# Mutating a minibinder against Nocardia chorismate pyruvate-lyase

The target is chorismate pyruvate-lyase from Nocardia: MKIPTPLSPASAIPVTDFADPCTRALLANNGTTTLLLEAALRTSVTVVVHDQYLQSAGELPPEVGRALQLQGQHRVLVRHSILMTPDQRPVSCNRAIIAAALDSPLSALGDDRHTPLGRTLLSAGVEQYRQVLTTGHHPWPLAAEFRAAAGKTYLVGIDGRPRLHLTETYNPDLFSADLDPVT

The starting minibinder is: MTLEELEEEREKILTTIFFLYFDFSIDNGFDFEGDEEIEKKYEKVEKKADEAEKKYDEIEELIEKLEKK

Here is the predicted structure of the unmutated complex.
């Protein structure tokens, strides 16, 4: 087995530098990503949860901990997932960092491994906001070597508080990561 | 374990290894030479990846044995 090294670095790139209009729309999207992906691909997508585990917030990058308003003693749930088409084509690779509270509707997210997070939040009927933090190139992890992919990080706030930090990275075979900067 | 189950486990281990490096790259960037704290984090990622690779190789051997029958 060959582990891909060196990795492509994650780098911040403005949405408007991406050549492909579908990629630009996906990165600029401030709504539910799953619905946009299903519309763009004309197929359903399902989530495959790869793993999830508890972690100390003190081990997070400082900017993530600050964005989630956490201190080092707080715990977070880290979840890695892949959105898949019915014919088993990967669409996106995702990381969710979830600041759970005892009485939060988010506590049930750790038990539901089959429903995309956006759909779960909609069905729970909670008030939410979304805030894109960065867009750019991410390494695409589902290849023999990491390819540059379009990706973003964003927050999901629930009842006025930031609760999820998400990283979404899109399959470069489906959503081109090529750049064509506007002069 | 069946051949299908072994093949699924092999793919899960490979994906775990890829997510270890994915998370590191997203969180720390790639140019971390000289930053002792980030270099220590990378060493921990490499150790976890090496442990997973050993399990990957064991499963590959089992798959090869089943495929020779």
């Amino acid at each position: 087995m060959k582990i891909p090294t060196p990795l492509s670095p994650a780098s911040a790139i403005p949405v408007t530098d991406f050549a492909d209009p579908c990629t630009r729309a996906l990165l600029a999207n401030n709504g539910t990503t799953t619905l946009l992906l299903e519309a763009a691909l004309r197929t359903s997508v399902t989530v495959v949860v790869h793993d999830q585990y508890l972690q100390s917030a003190g081990e997070l990058p400082p900017e993530v901990g600050r964005a989630l308003q956490l201190q080092g003693q707080h715990r977070v749930l880290v979840r890695h997932s892949i959105l898949m088409t019915p014919d088993q084509r990967p669409v996106s690779c995702n990381r969710a960092i979830i600041a759970a509270a005892l009485d939060s509707p988010l506590s049930a997210l750790g038990d539901d491994r089959h429903t995309p997070l956006g759909r779960t939040l909609l069905s729970a009927g909670v008030e939410q906001y979304r805030q894109v933090l960065t867009t750019g190139h991410h390494p695409w992890p589902l290849a023999a070597e990491f390819r540059a992919a379009a990706g973003k990080t964003y927050l999901v706030g629930i009842d006025g508080r930031p609760r999820l930090h998400l990283t979404e990275t899109y399959n470069p075979d489906l959503f081109s990561a090529d750049l064509d900067p506007v002069t | 374990m069946t051949l299908e189950e072994l093949e699924e486990e092999r793919e899960k281990i490979l994906t775990t290894i890829f997510f270890l490096y994915f998370d590191f790259s997203i969180d720390n960037g790639f140019d971390f030479e000289g930053d002792e704290e980030i270099e220590k984090k990378y060493e921990k990622v490499e150790k976890k990846a090496d442990e997973a690779e050993k399990k990957y190789d064991e499963i590959e051997e089992l798959i090869e044995k089943l495929e020779k029958k």

Every structure and outcome here comes from a computational prediction, not from an experiment.

## 1. K12Y and S25Y

What do two new tyrosines in the binder's first helix do?

Predicted binding is stronger, and this variant becomes the current lead. K12 only grazes target H50, whereas Y12 rests against it and hydrogen-bonds to its backbone. Position 25 trades a hydrogen bond to the backbone of target S8 for packing against target P6 and F146. The rings probably cover more surface, though either mutation could account for the gain.

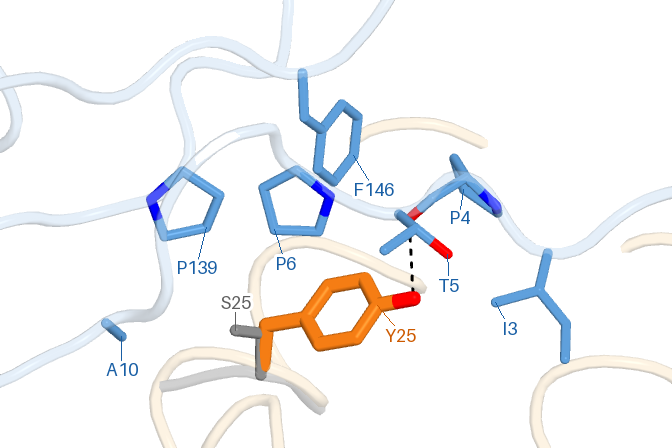
S25Y is shown with the old side chain gray, the new one orange, and target residues, including P6 and F146, blue. Here and below, any dashes link polar atoms that lie close in one sampled model; the discussion ignores those that don't recur across predictions.

## 2. D23T and D27T

How do threonines compare with two first-helix aspartates?

The variant ranks far lower than the current lead. Both aspartates form salt bridges with target R95, and D23 also hydrogen-bonds to target H80. Neutral threonine cannot pair charges with arginine, a plausible cause, but the model finds no reliable placement for this binder.

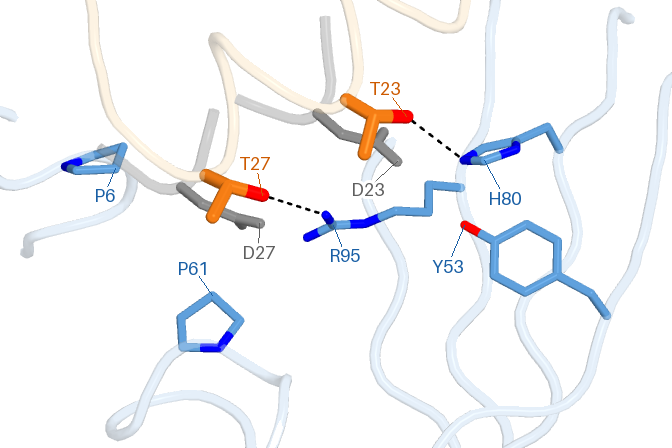
D23T and D27T appear with target P61, H80 and R95.

## 3. T15Y, F18P and Y42F

What follows from two mutations in the first helix and one in the second?

Predicted binding is reduced. Y15 keeps the contact with target H50 and adds I82 and L142, while F42 just brushes target M1. P18 retains target P141 and L142 but loses F146. Proline lacks the backbone hydrogen that a helix uses and may distort this one, although its effect is not isolated.

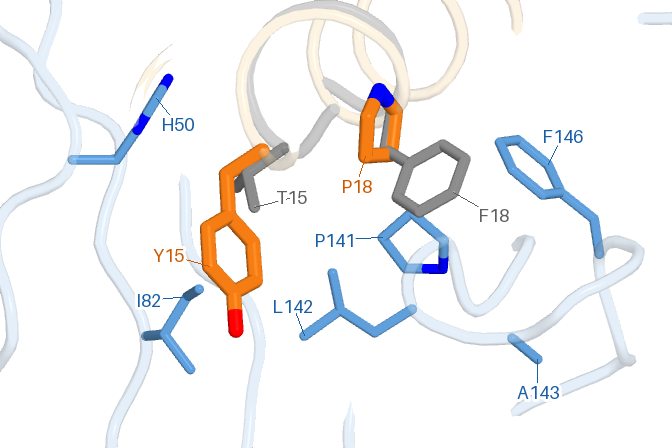
F18P and T15Y are drawn with target H50, I82, P141, L142 and F146.

## 4. Y12D and F19I

What happens when two rings give way to aspartate and isoleucine?

The variant comes out far behind in the prediction. F19 sits against target H50, H80, I82 and C93, all on strands, whereas I19 reaches only the histidines. D12 hydrogen-bonds to target H50 without tyrosine's packing. Binder F18, F22 and Y25 also lose contacts, suggesting a looser fit along the helix.

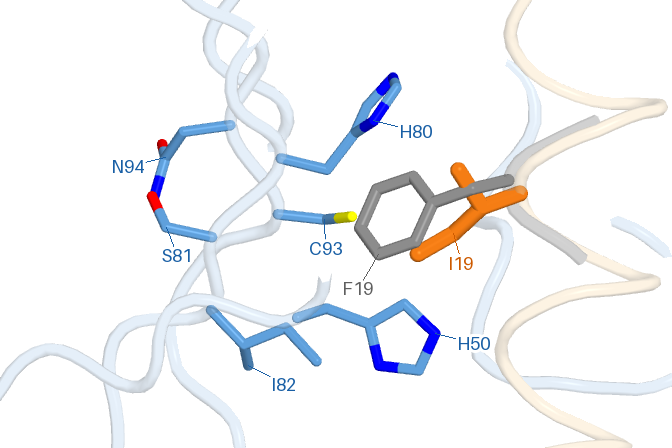
F19I is seen with target H50, H80, I82 and C93.

## 5. F19L, F22Y and I26K

How does the binder fare with three nonpolar first-helix residues exchanged?

It is far less likely to bind, by the model. In the current lead, F19 lies on the target's strands, F22 meets target P141, T167 and T169, and I26 meets target H138 and T167. A smaller side chain, an added hydroxyl and a charge could each upset that packing, but no dependable complex emerges to tell them apart.

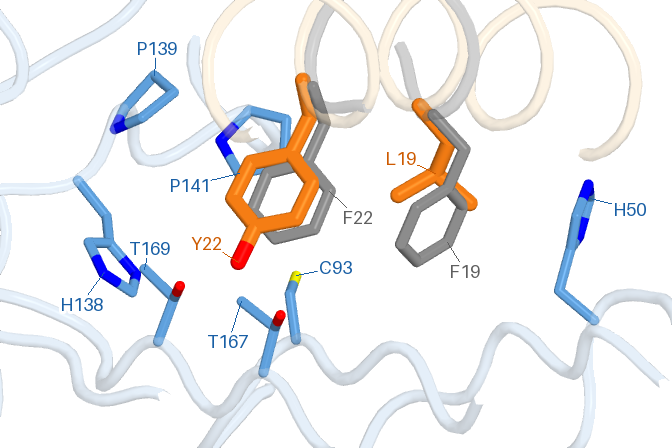
F22Y and F19L are laid onto the current lead's pose, beside target H50, C93, P141, T167 and T169.

## 6. Y12L and F19T

What do leucine and threonine do at positions facing target H50?

Predicted binding is much weaker, and the binder's placement is uncertain. Leucine's side chain cannot make the hydrogen bond of Y12, and threonine is probably too small and polar to cover the patch that F19 occupies.

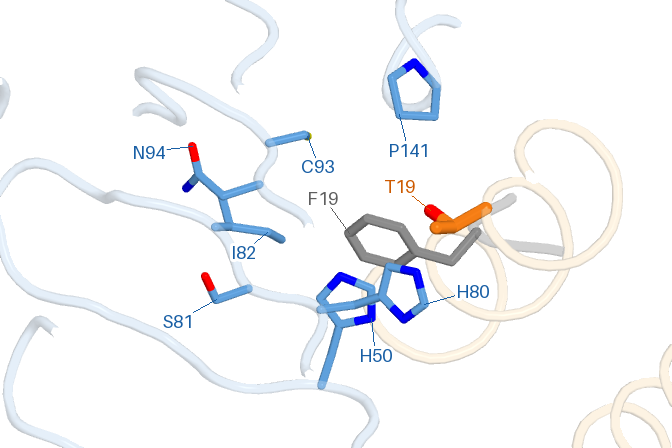
F19T is shown with target H50, H80, I82 and C93.

## 7. D27P, Y42F and E46D

How does a first-helix proline fare alongside two conservative second-helix mutations?

This variant ranks lower. P27 still touches target P61 but gives up the salt bridge to target R95, and binder F30 loses target P139. Positions 42 and 46 have no stable target contact before or after, so the lost charge or proline's backbone constraint is the likelier cause.

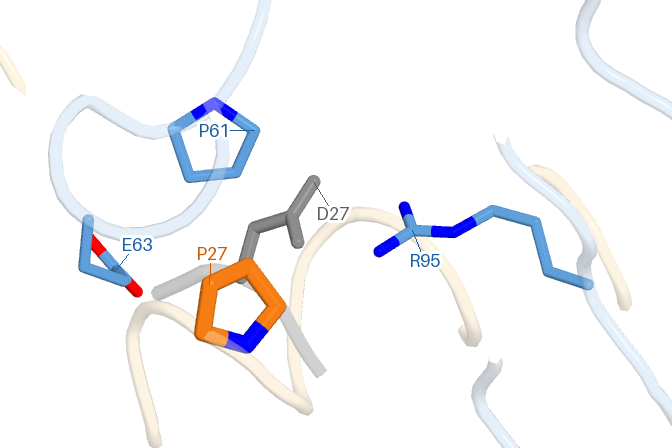
D27P appears with target P61, E63 and R95.

## 8. F19N, Y25L and F30Y

What comes of changing two aromatic residues in the first helix and one in the loop?

Predicted binding is greatly reduced, with no trustworthy pose to inspect. In the current lead, Y25 lies against target P6 and F146, and F30 against target P6, S8, P9, A10 and P139. These contacts may suffer, and small, polar asparagine seems a poor substitute for the ring of F19.

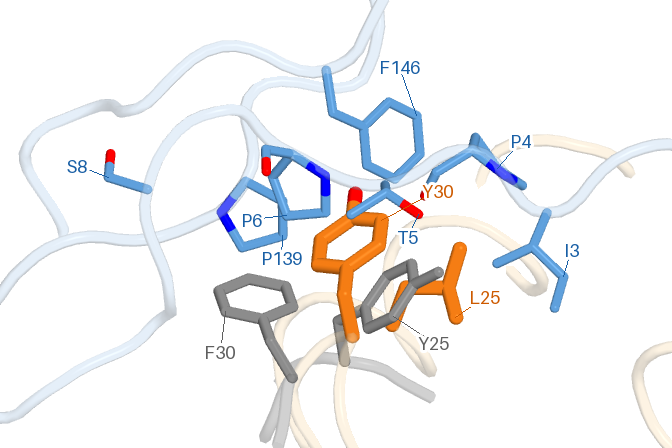
F30Y and Y25L are overlaid on the current lead's pose, near target P6, S8, P139 and F146.

## 9. D23L and E53R

What if one acidic residue becomes nonpolar and another positive?

The variant ranks far lower. L23 packs against target H80 and R95 but forms neither the hydrogen bond nor the salt bridge of D23. In the second helix, R53 keeps target M1 and adds I3. Packing alone apparently cannot replace the polar bonds at position 23, though R53 may also contribute.

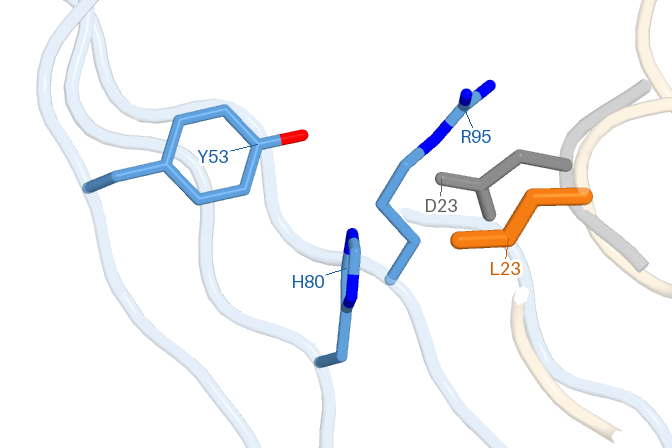
D23L is drawn with target Y53, H80 and R95.

## 10. F19K and Y25S

What does lysine at position 19 do when position 25 returns to serine?

Predicted binding is far weaker, and the model cannot settle on a complex. Lysine would bring a charge to the patch around target I82 and C93, where burying it is probably costly. Serine also removes the ring that meets target P6 and F146.

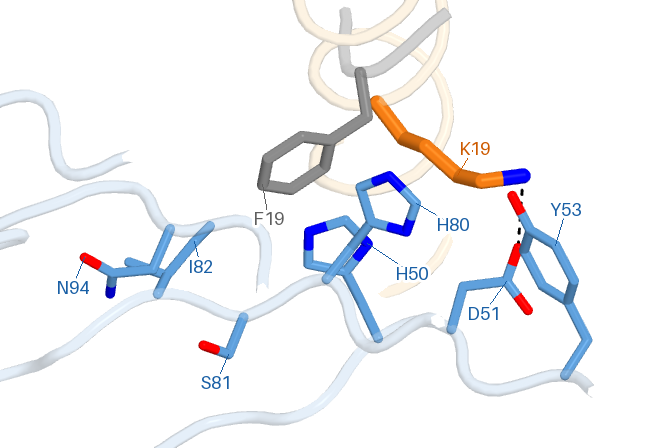
F19K is seen with target H50, D51, H80 and I82.

## 11. F30A and E53Q

How does the binder respond to a trimmed loop residue and a neutralized glutamate?

Predicted binding is essentially unchanged, and the current lead stays. A30 keeps only target P9 from the broad footprint of F30, while Q53 touches target M1 as E53 does. The loop's ring therefore seems to contribute less than its contacts suggest.

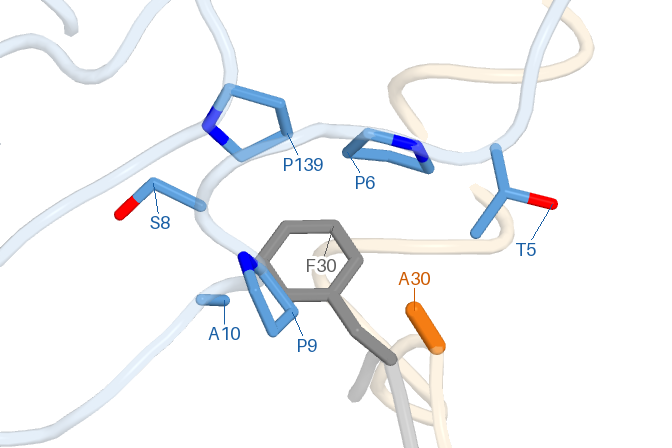
F30A is shown with target P6, S8, P9, A10 and P139.

## 12. D50E and E53W

What do larger side chains do in the binder's second helix?

The variant ranks about level and is not carried forward. Binder position 50 makes no lasting target contact with either acid, and W53 loses the contact of E53 with target M1. Binder Y25 and F30 both leave target P6, suggesting that these contacts are dispensable.

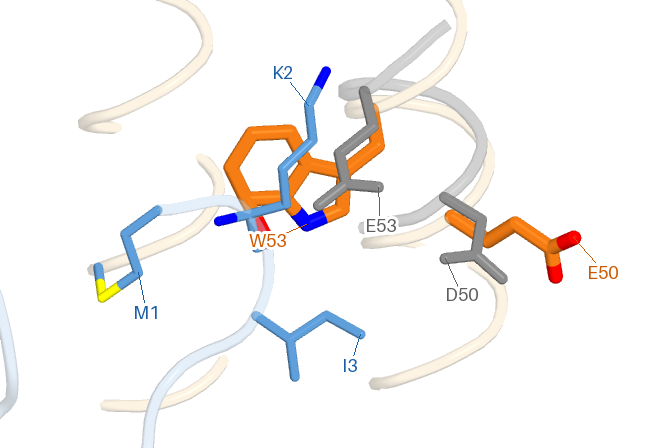
E53W and D50E appear with target M1, K2 and I3.

## 13. D27E and F30Y

What is the effect of adding a methylene and a hydroxyl?

This variant comes out behind in the prediction. E27 preserves the contact with target P61 and the salt bridge to target R95. Y30 gains a hydrogen bond to the backbone of target S8 but loses target A10 and P139. Since A30 loses those too without a clear penalty, the contacts do not readily explain the drop.

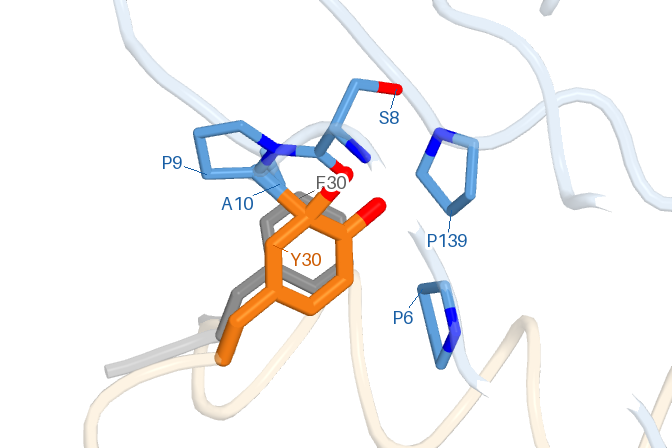
F30Y is drawn with target P6, S8, P9, A10 and P139.

## 14. D23K and F30T

What happens when a charge reversal accompanies a smaller loop residue?

Binding is much less likely, by the model. K23 forms a salt bridge with target D51, but the bridge to target R95 and the hydrogen bond to target H80 disappear. T30 touches target P6 and F146 and hydrogen-bonds to the backbone of target L7. Because position 30 tolerates alanine, a positive charge near R95 is the stronger suspect.

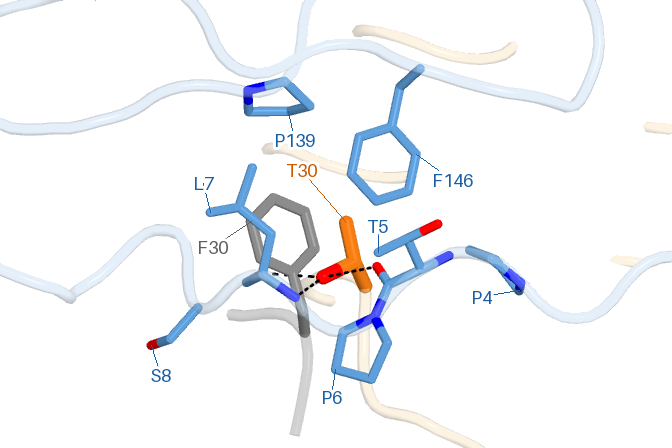
F30T is seen with target P6, L7 and F146.

## 15. T16S, F18G and E43A

How does the binder fare with three smaller residues?

Predicted binding is improved, making this variant the current lead. S16 keeps the hydrogen bonds of T16 to target H50, and position 43 has no steady contact either way. Where F18 packs against target P141, L142 and F146, G18 merely skims P141.

Meanwhile, binder T15 gains target L142, F19 gains target P141, and Y25 moves from target P6 and F146 to I3. Removing the bulky ring may let the helix settle differently, but no single mutation can be credited.

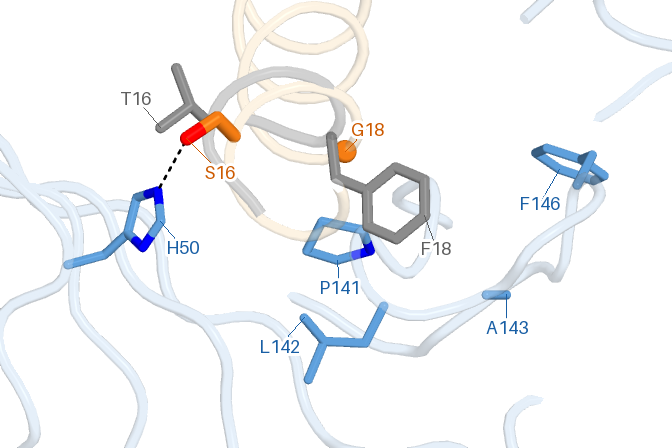
F18G and T16S are shown with target H50, P141, L142 and F146.

## The resulting design

Variant 15 is the best overall and ranks far higher than the starting design. It carries K12Y, T16S, F18G, S25Y and E43A.

Its sequence is: MTLEELEEEREYILTSIGFLYFDFYIDNGFDFEGDEEIEKKYAKVEKKADEAEKKYDEIEELIEKLEKK

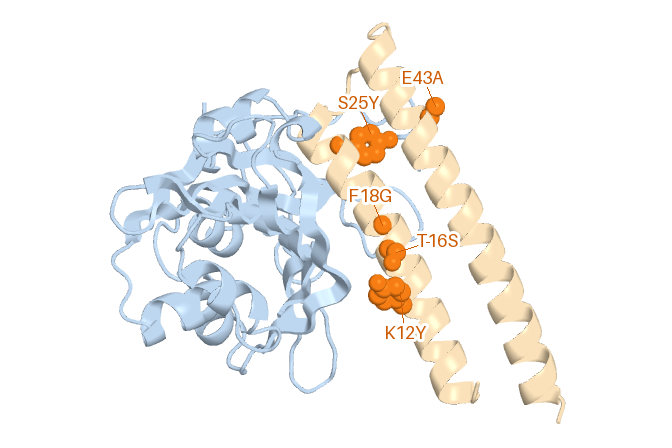
The final complex shows the target in pale blue and the binder in pale orange, with side chains that differ from the start as orange spheres.

## What this target wants from a binder

The predictions favor an interface carried by the binder's first helix. Phenylalanine at position 19 covers target H50, H80, I82, C93 and P141. Aspartates at 23 and 27 pair with target R95, and D23 also hydrogen-bonds to target H80. Every variant replacing F19 or D23 ranks far lower, and every one replacing D27 falls behind, though always alongside other mutations.

Around this core, the favored design keeps nonpolar F22 and I26 near target T167, a small hydroxyl side chain at 16 for target H50, and tyrosines at 12 and 25. Position 18 needs no large side chain, and binder positions 30 and 53 tolerate some change.

The predictions argue against nonaromatic residues at 19, against removing the negative charge facing target R95 and, more tentatively, against proline in the first helix.